# A helical minibinder against a TRAP transporter solute receptor

Our target was a predicted TRAP transporter solute receptor from Actinobacillus: MKISYKLSLLSGLLLAGIAQAEPTPLKLGTGSDSGLYFVTGNAICQFVNRSENHTACKPLASDASVDNLNKIANGQLDMGIVQSDWQYHAYHGTSSFEGKKNDKLRAIFSIYPEPFTLVVRNDSAIQSIDDLQSKKVNVGVDGSGTQATMNVLLKTKGWTEENFKEALKLTPAEMGKALCEKDVDAISYNVGHPNAALKETANSCDIRLIPVADEVVGKLVAEQGYYAKATIPAKVYKNVEQAVDSFGVYATLVTSSDVSEEQVYRVVKAVFENFDRFKKSHPAFAHLSETEMVKNALSAPLHSGAVKYYKERGWL

The binder, 65 residues long, started as: MTLQEYYEIFFVLQKLKTKLSQEYYESRGTGLGEYFDKKIDEVEKEMDEFWELYNEIKEEEKRKQ

Structure prediction before any mutation:
């Protein structure tokens, strides 16, 4: 019977047509599968995939900012979550991106702040960043965003690490124990809050967060386009009752100009038309503002798909 | 409910939601996809309820300050 063969041919053609028309999902680089970048990428892709749009999104674990930027540059990723300072460096070809400028890098939006977080034991006499003079301070491991931010802050104050009694280079896994056992007087960490390592630290000993929001910090933020003011919310950690003003880099969503205007437009539409629900994806998103997300700490040009959506909403 | 207790509950639900979202993506367009889609909605509803409770507690704490 020829009808059976015709139906099989039509099914084969429909599957081939669907396979060609079914979009390959946008690959979104995140970070450690236990980290906030992974949560963030899943949240973005959840709204993209559950919308009526014909765009798909796949969040992928990665080694975070630099790894994501390298994979975007070589076409292995379509999008990535990156710290705002690394966005700047990759677009301008500075720091470890010297000779590797990516003119195709595009920003989509900033997300949550990763405040420079300065932590001491609660019984410490340290009240301000100036009190770090002659103290043992964890400045973060080499190549970390924490160490980069500490170095910029020190330079703006006219300090170097020589102002400390000792500059330690502890990992997030090591630093809490070192603080609680008094092997270090202060730890620093660029991180979104709440954070698992700082939660463990606060559960191991009484801690206090030190404000980093003086006139020197105001100058630093005004001069460096990849920093912005950032507040660490109250009561995120055991016995830490007060909100703490600081500054920091921002987690940002970036892409390549090689990704189509329509695909990026659909990504931003999915997120912002579900914005109240998106903000509930993690406590770090609770205070997000659409108008701040489209401008804060973005150094690469906005992608044309993002610009189209933001102009339609009157945000640009 | 303290803010710390809220976060403990939130992170359990957030991890579940992340897992369900991955299962939804891998099974979308199937009957399993529909199941996971509904489960995500159920988890989001629970997260909304705890978010509202947190805000009530936060507002009470502001009033006491």
């Amino acid at each position: 019977m020829k009808i059976s063969y015709k139906l099989s041919l039509l099914s084969g053609l429909l599957l081939a047509g669907i396979a060609q028309a079914e979009p390959t999902p946008l690959k979104l680089g995140t970070g450690s599968d236990s980290g906030l970048y992974f949560v963030t990428g899943n949240a973005i892709c959840q709204f993209v995939n559950r919308s009526e749009n014909h765009t798909a999104c796949k969040p992928l674990a990665s080694d975070a900012s630099v790894d994501n930027l390298n994979k975007i540059a070589n076409g292995q990723l379509d999008m990535g979550i990156v710290q705002s300072d690394w966005q700047y460096h990759a677009y301008h070809g500075t720091s470890s991106f010297e000779g590797k400028k990516n003119d195709k890098l595009r920003a989509i939006f900033s997300i949550y702040p990763e405040p420079f977080t300065l932590v001491v034991r609660n019984d410490s006499a340290i009240q301000s960043i100036d009190d770090l003079q002659s103290k043992k301070v964890n400045v973060g491991v080499d190549g970390s965003g924490t160490q980069a931010t500490m170095n910029v802050l020190l330079k703006t104050k006219g300090w170097t690490e020589e102002n400390f009694k000792e500059a330690l280079k502890l990992t997030p896994a090591e630093m809490g124990k070192a603080l609680c056992e008094k092997d270090v007087d202060a730890i620093s960490y660029n991180v979104g809050h709440p954070n698992a390592a700082l939660k463990e630290t606060a559960n191991s000993c009484d801690i206090r967060l030190i404000p980093v929001a003086d006139e020197v910090v105001g100058k630093l933020v005004a001069e460096q386009g990849y920093y912005a003011k950032a507040t660490i919310p109250a009561k995120v950690y055991k016995n830490v009752e007060q909100a703490v003003d600081s500054f920091g880099v921002y987690a940002t969503l970036v892409t390549s100009s090689d990704v189509s205007e329509e695909q990026v437009y659909r990504v931003v539409k999915a997120v912002f038309e579900n914005f109240d629900r998106f903000k509930k994806s993690h406590p770090a998103f609770a205070h997000l503002s659409e108008t701040e997300m489209v401008k804060n700490a973005l150094s690469a040009p906005l992608h044309s798909g993002a610009v189209k959506y933001y102009k339609e909403r009157g945000w640009l | 409910m303290t803010l710390q207790e809220y976060y403990e509950i939130f992170f359990v639900l957030q991890k579940l939601k992340t897992k369900l979202s991955q299962e939804y993506y891998e099974s979308r367009g199937t009957g399993l996809g529909e199941y996971f889609d509904k489960k995500i909605d159920e988890v989001e509803k629970e997260m909304d309820e705890f978010w509202e409770l947190y805000n009530e507690i936060k507002e009470e704490e502001k009033r006491k300050q």

The binder laid two helices across the site. The first ran from the target's His282 and Pro283, past Val39 and Gln46, to Asn49. The second turned acidic side chains toward the target's Arg50, Arg277 and Lys280.

Every structure and binding change here was computed, not observed. Each design was made from, and compared with, the best so far, which I'll call the parent sequence.

## Along the first helix

We began with serine in place of Gln14, which rested against target Val39, and lysine in place of Leu16, which had no regular partner. The binder was predicted to bind about as before, so neither swap was kept. Ser14 only grazed target Val39 and Ser281, suggesting that the glutamine had contributed little.

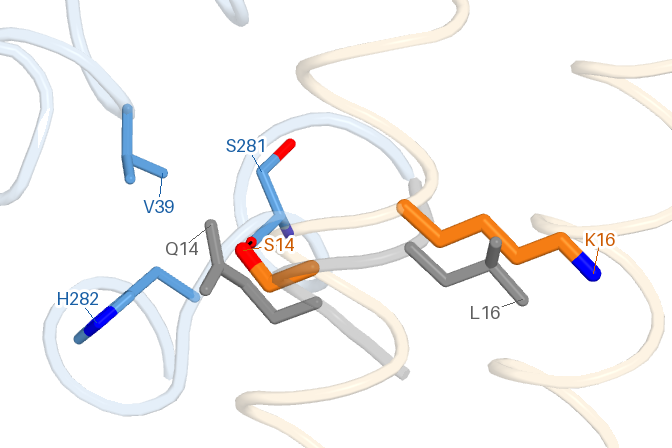
Serine in place of Gln14 and lysine in place of Leu16, with old side chains gray, new ones orange, and target Val39, Ser281 and His282 blue. Only one of the repeated predictions is pictured each time, with dashes for its possible hydrogen bonds; the text counts only contacts that most of the models share.

Next came isoleucine in place of Gln14, beside target Val39, and glycine in place of Ser21, which hydrogen-bonded to target Gln46. The pair was predicted to favor binding and entered the parent sequence. Ile14 reached both Val39 and His282 on the target, while Gly21 merely brushed its old partner. Better nonpolar packing seemed the likely reason, though neither swap was tested alone.

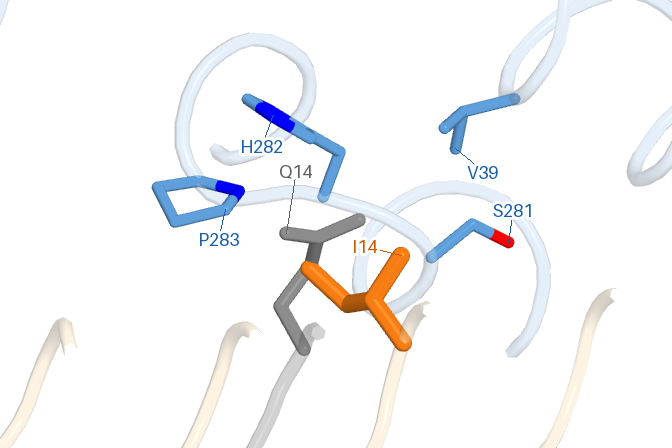
Isoleucine in place of Gln14, near target Val39 and His282.

Then we had serine in place of Ile14, against target Val39 and His282; isoleucine in place of Tyr25, against target Pro25 and Lys58; and methionine in place of Glu44, salt-bridged to target Arg50 and Arg277. What we got was a steep decline in predicted binding. Ser14 hardly reached the target, Ile25 kept target Lys58, and Met44 met target Phe47 and Arg277. Lost packing at position 14 was one plausible cause.

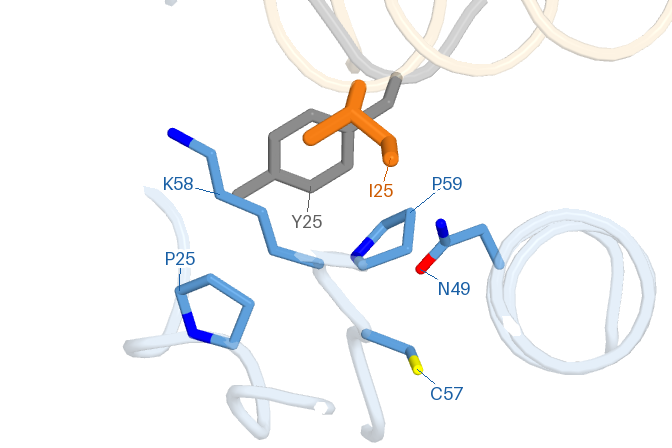
Isoleucine in place of Tyr25, near target Pro25 and Lys58.

## Across to the second helix

Serine in place of Glu44 changed only that partner of target Arg50 and Arg277. On this prediction, it would make binding weaker. The binder shifted, and Ser44 touched target Arg277 with neither salt bridge. Serine was presumably too small to make up for the lost charge through packing.

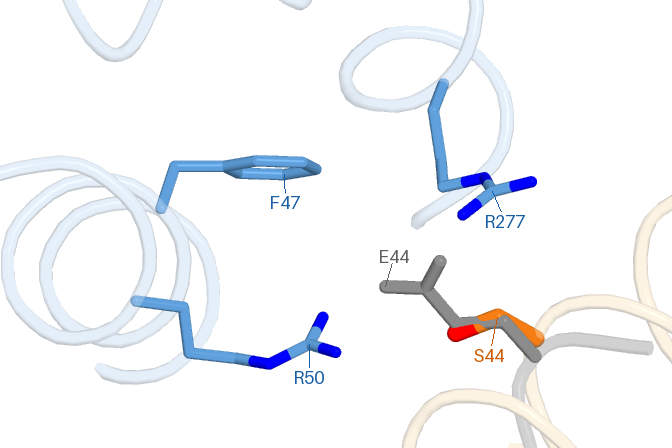
Serine in place of Glu44, near target Phe47, Arg50 and Arg277.

Another design put proline in place of Met47, which only skimmed target Lys280 and Ser281. The modelled binder now bound less readily. Pro47 made no lasting contact, and binder Trp51 came off target Lys280. Proline lacks a backbone amide hydrogen, so it probably disturbed the helix.

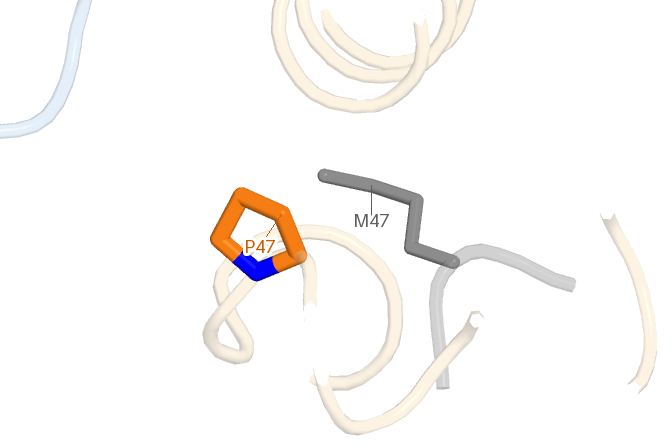
Proline in place of Met47, with the old binder laid onto the new pose and no target residue near enough to draw.

Three swaps followed: methionine in place of Ile14, against target Val39 and His282; aspartate in place of Ser27, without a regular partner; and lysine in place of Asp41, paired with target Arg50. The combination was computed to be strongly unfavorable. The binder could not be placed reliably, so repulsion between the new lysine and target Arg50 remained a guess.

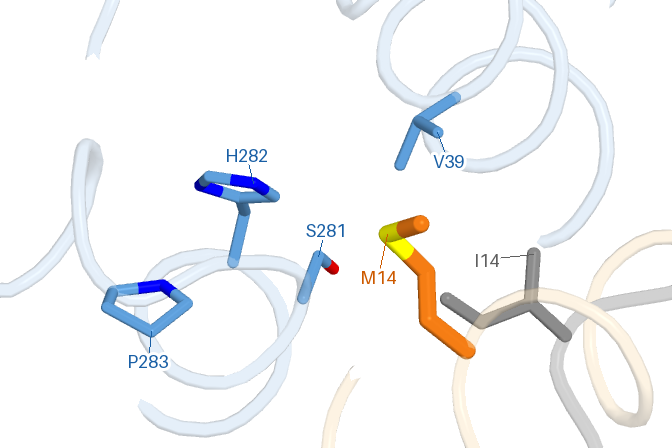
Methionine in place of Ile14, near target Val39 and His282.

## Around the connecting loop

In the binder's loop, valine went in place of Arg28, which lay against target Asn49 and hydrogen-bonded to it. This brought a decline in predicted binding. Val28 held no steady contact, probably because it was short and had no side-chain donor.

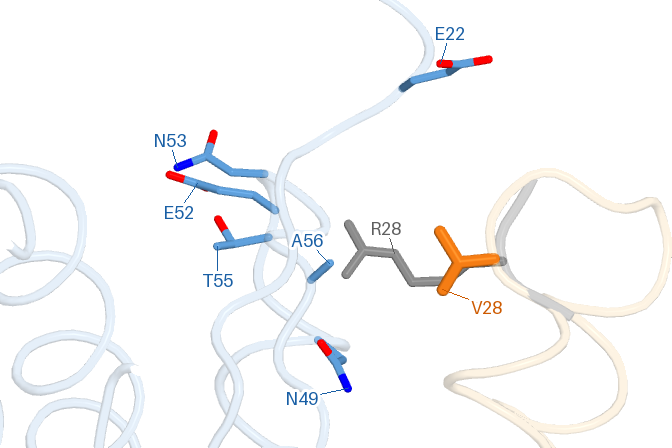
Valine in place of Arg28, near target Asn49, Glu52 and Thr55.

Nearby came tryptophan in place of Tyr25, which touched target Pro25 and Lys58, and methionine in place of Leu32, which had no stable contact. By the prediction, these would weaken binding. Trp25 added target Asn49 and Ala56, but binder Arg28 and Asp37 lost hydrogen bonds to target Asn49 and Arg50, respectively. The bigger ring may have crowded the loop.

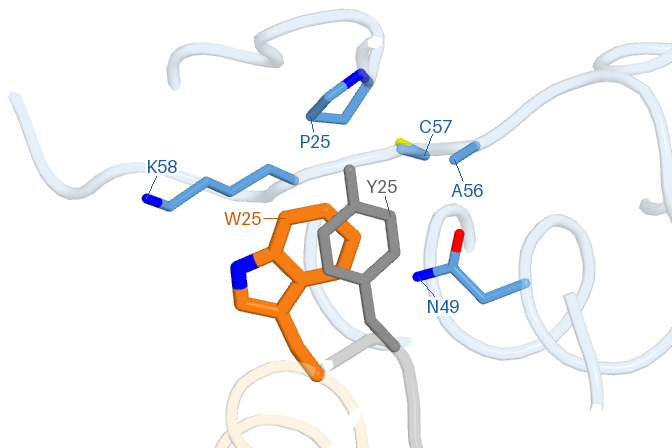
Tryptophan in place of Tyr25, near target Pro25, Asn49, Ala56 and Lys58.

With tyrosine in place of Arg28, the partner of target Asn49, the binder was expected to bind far less readily. No trustworthy arrangement emerged to explain this. Taken with the valine result, it suggested a need for arginine's flexible reach or its charged tip.

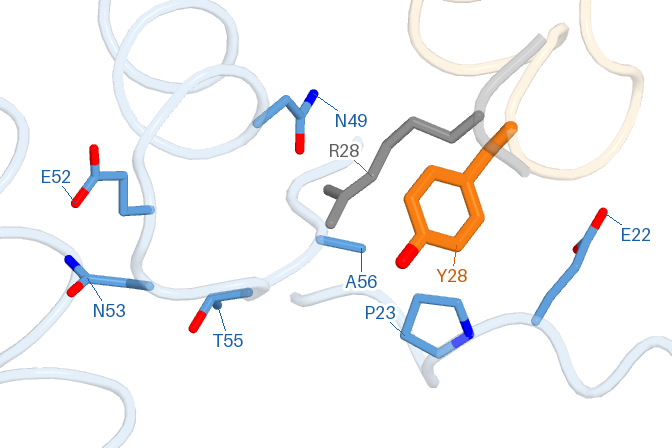
Tyrosine in place of Arg28, near target Glu22, Asn49 and Glu52.

## Facing the target's arginines

One design combined valine in place of Leu13, glutamine in place of Glu26 and glutamine in place of Asp37. Only Asp37 had a steady partner, target Arg50, held by a salt bridge and a backbone hydrogen bond. The set was highly unfavorable for predicted binding, and the binder's position became uncertain. Neutralizing Asp37 was the natural suspect, though it was never isolated.

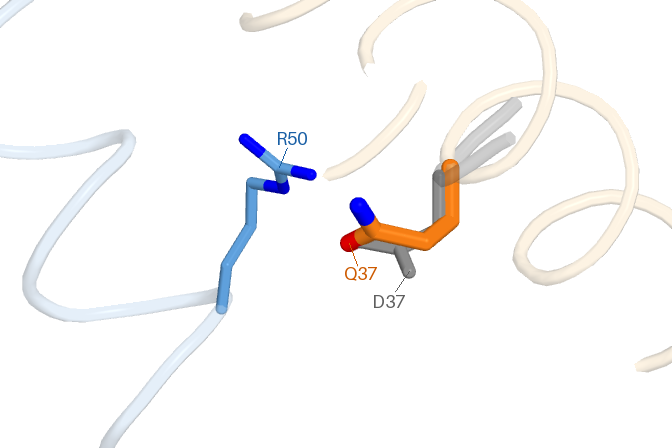
Glutamine in place of Asp37, laid onto the earlier design's pose beside target Arg50.

Glutamine in place of Ile40, which leaned on target Arg50, gave us a drop in computed binding. Gln40 still touched that arginine, but binder Asp37 lost its backbone hydrogen bond there. A nonpolar neighbor may have suited the arginine's hydrocarbon stem better.

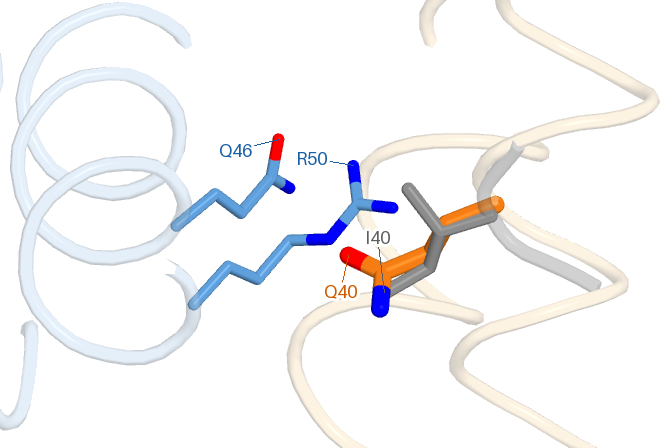
Glutamine in place of Ile40, near target Gln46 and Arg50.

Two swaps then returned: isoleucine in place of Tyr25, against target Pro25 and Lys58, and methionine in place of Glu44, bridging target Arg50 and Arg277. With them came arginine in place of Tyr54, which had no steady contact. On this prediction, they would make binding stronger, and all three joined the parent sequence.

The binder shifted, and its Lys17 gained hydrogen bonds to target Gln46 and Ser281. Ile25 touched target Lys58, Met44 lay against target Phe47 and Arg277, and Arg54 grazed target Ala286. Methionine's packing may have replaced the salt bridges. The contrast with the earlier trio pointed to keeping Ile14, although Arg54 could also have helped.

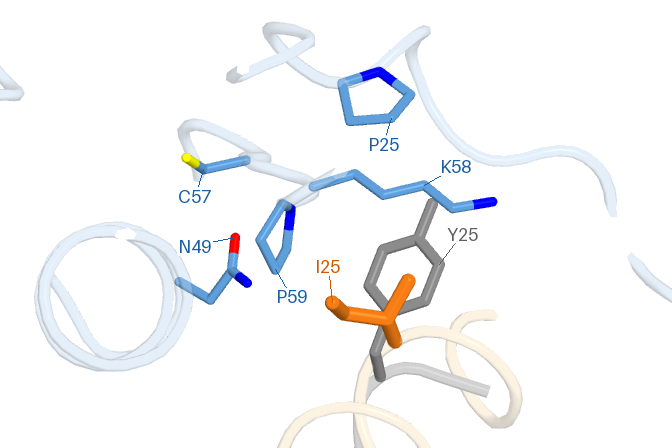
Isoleucine in place of Tyr25, near target Pro25, Lys58 and Pro59.

Next were threonine in place of Gly21, which brushed target Asn42 and Gln46, and aspartate in place of Lys45, which just reached target Arg277. The binder was now predicted to bind more readily, and both swaps were carried forward. Thr21 settled against target Gln46, and Asp45 salt-bridged to target Arg277. Elsewhere, binder Glu26 paired with target Lys58. Filling a gap, turning repulsion into attraction, or both could explain the gain.

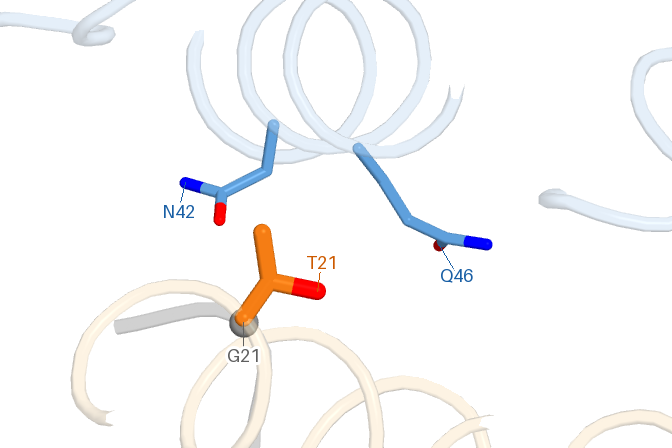
Threonine in place of Gly21, near target Asn42 and Gln46.

## The nonpolar contacts

Asparagine went in place of Trp51, whose ring by now covered target Lys280, Pro283 and Ala286. That was very unfavorable for modelled binding. Asn51 retained only target Lys280, apparently too small to span the patch.

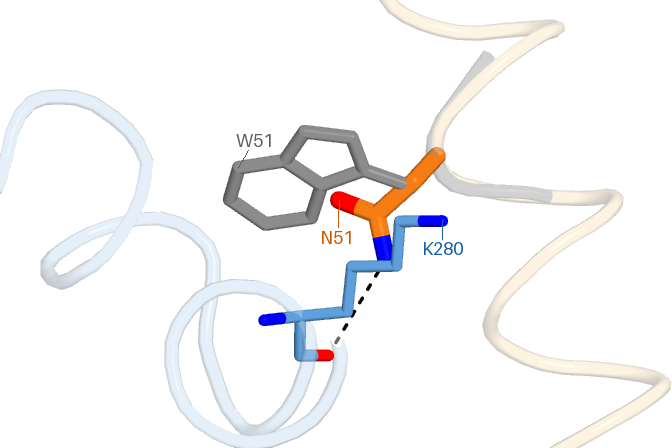
Asparagine in place of Trp51 beside target Lys280, with the old binder laid onto the new pose.

Then came methionine in place of Phe11, against target His282 and Pro283; asparagine in place of Thr18, against target Phe38 and Asn42; and threonine in place of Glu26, paired with target Lys58. What we got was a large fall in predicted binding. Met11 kept only target His282, Asn18 kept only target Asn42, and Thr26 had no regular partner. Any of those losses could have mattered.

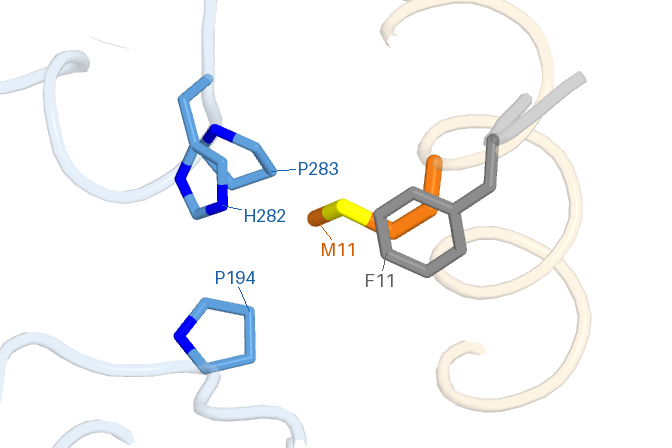
Methionine in place of Phe11, near target Pro194, His282 and Pro283.

Leucine in place of Ile40 altered a side chain touching target Gln46 and Arg50. By this prediction, it would strengthen binding, and the design became the parent sequence. Leu40 retained only target Arg50, so the contacts did not explain the gain. Leucine's greater preference for helices might have contributed.

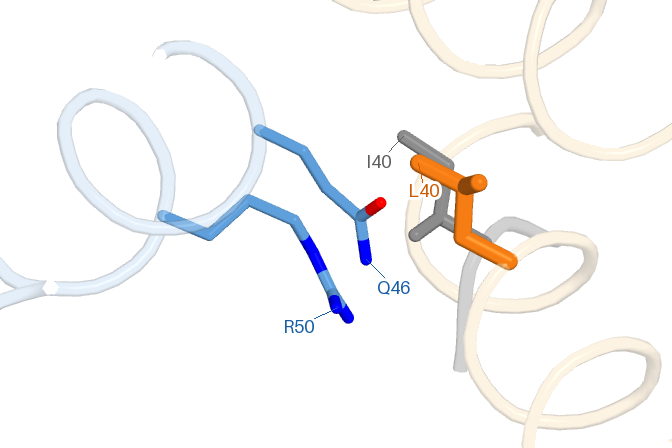
Leucine in place of Ile40, near target Gln46 and Arg50.

Asparagine in place of Trp51, over target Lys280, Pro283 and Ala286, appeared again, now with leucine in place of Glu61, which lacked a stable contact. The binder was predicted to bind less readily. Asn51 again held only target Lys280, and Leu61 scarcely met target Lys235. Losing the ring was probably the cost once more.

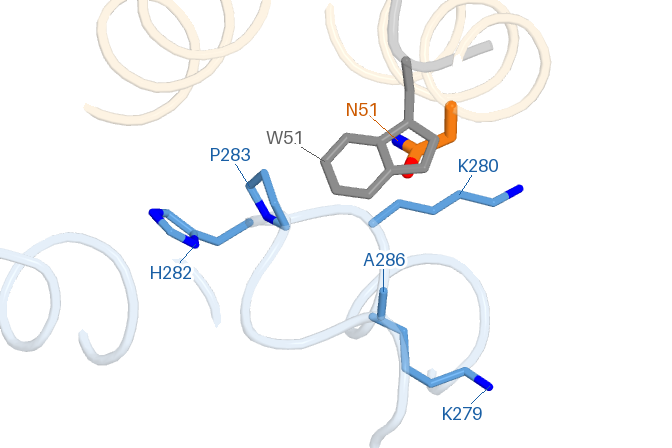
Asparagine in place of Trp51, near target Lys280, Pro283 and Ala286.

## The whole interface

The best design, predicted to bind far better than the start, carried Ile14, Thr21, Ile25, Leu40, Met44, Asp45 and Arg54: MTLQEYYEIFFVLIKLKTKLTQEYIESRGTGLGEYFDKKLDEVMDEMDEFWELRNEIKEEEKRKQ

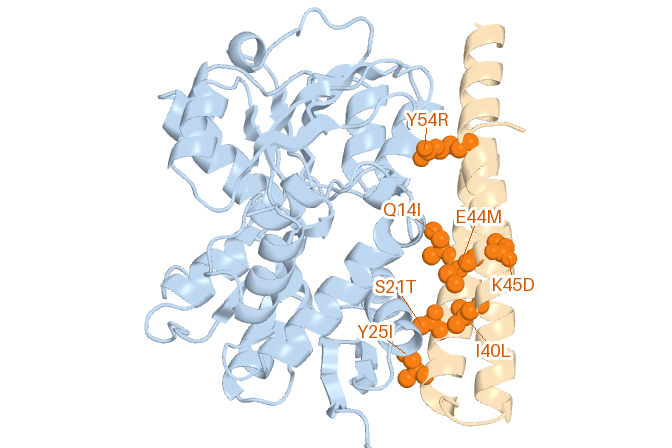
The final complex, with the target pale blue, the binder pale orange and side chains that differ from the start as orange spheres.

So what did this target want? The predictions favored substantial nonpolar side chains around its Val39, His282 and Pro283: the binder's Trp51 most clearly, and probably Ile14 and Phe11. They favored binder Arg28 beside target Asn49, and acids at binder positions 37, 41, 45 and 48 facing target Arg50, Arg277 and Lys280, although none of those acids was tested alone. Among them sat leucine at 40 and methionine at 44, the latter, like threonine at 21, supported only in combination.

The predictions argued against small or polar replacements for the binder's Ile14 and Trp51, glutamine at 40, serine at 44, valine or tyrosine at 28, and proline within the second helix.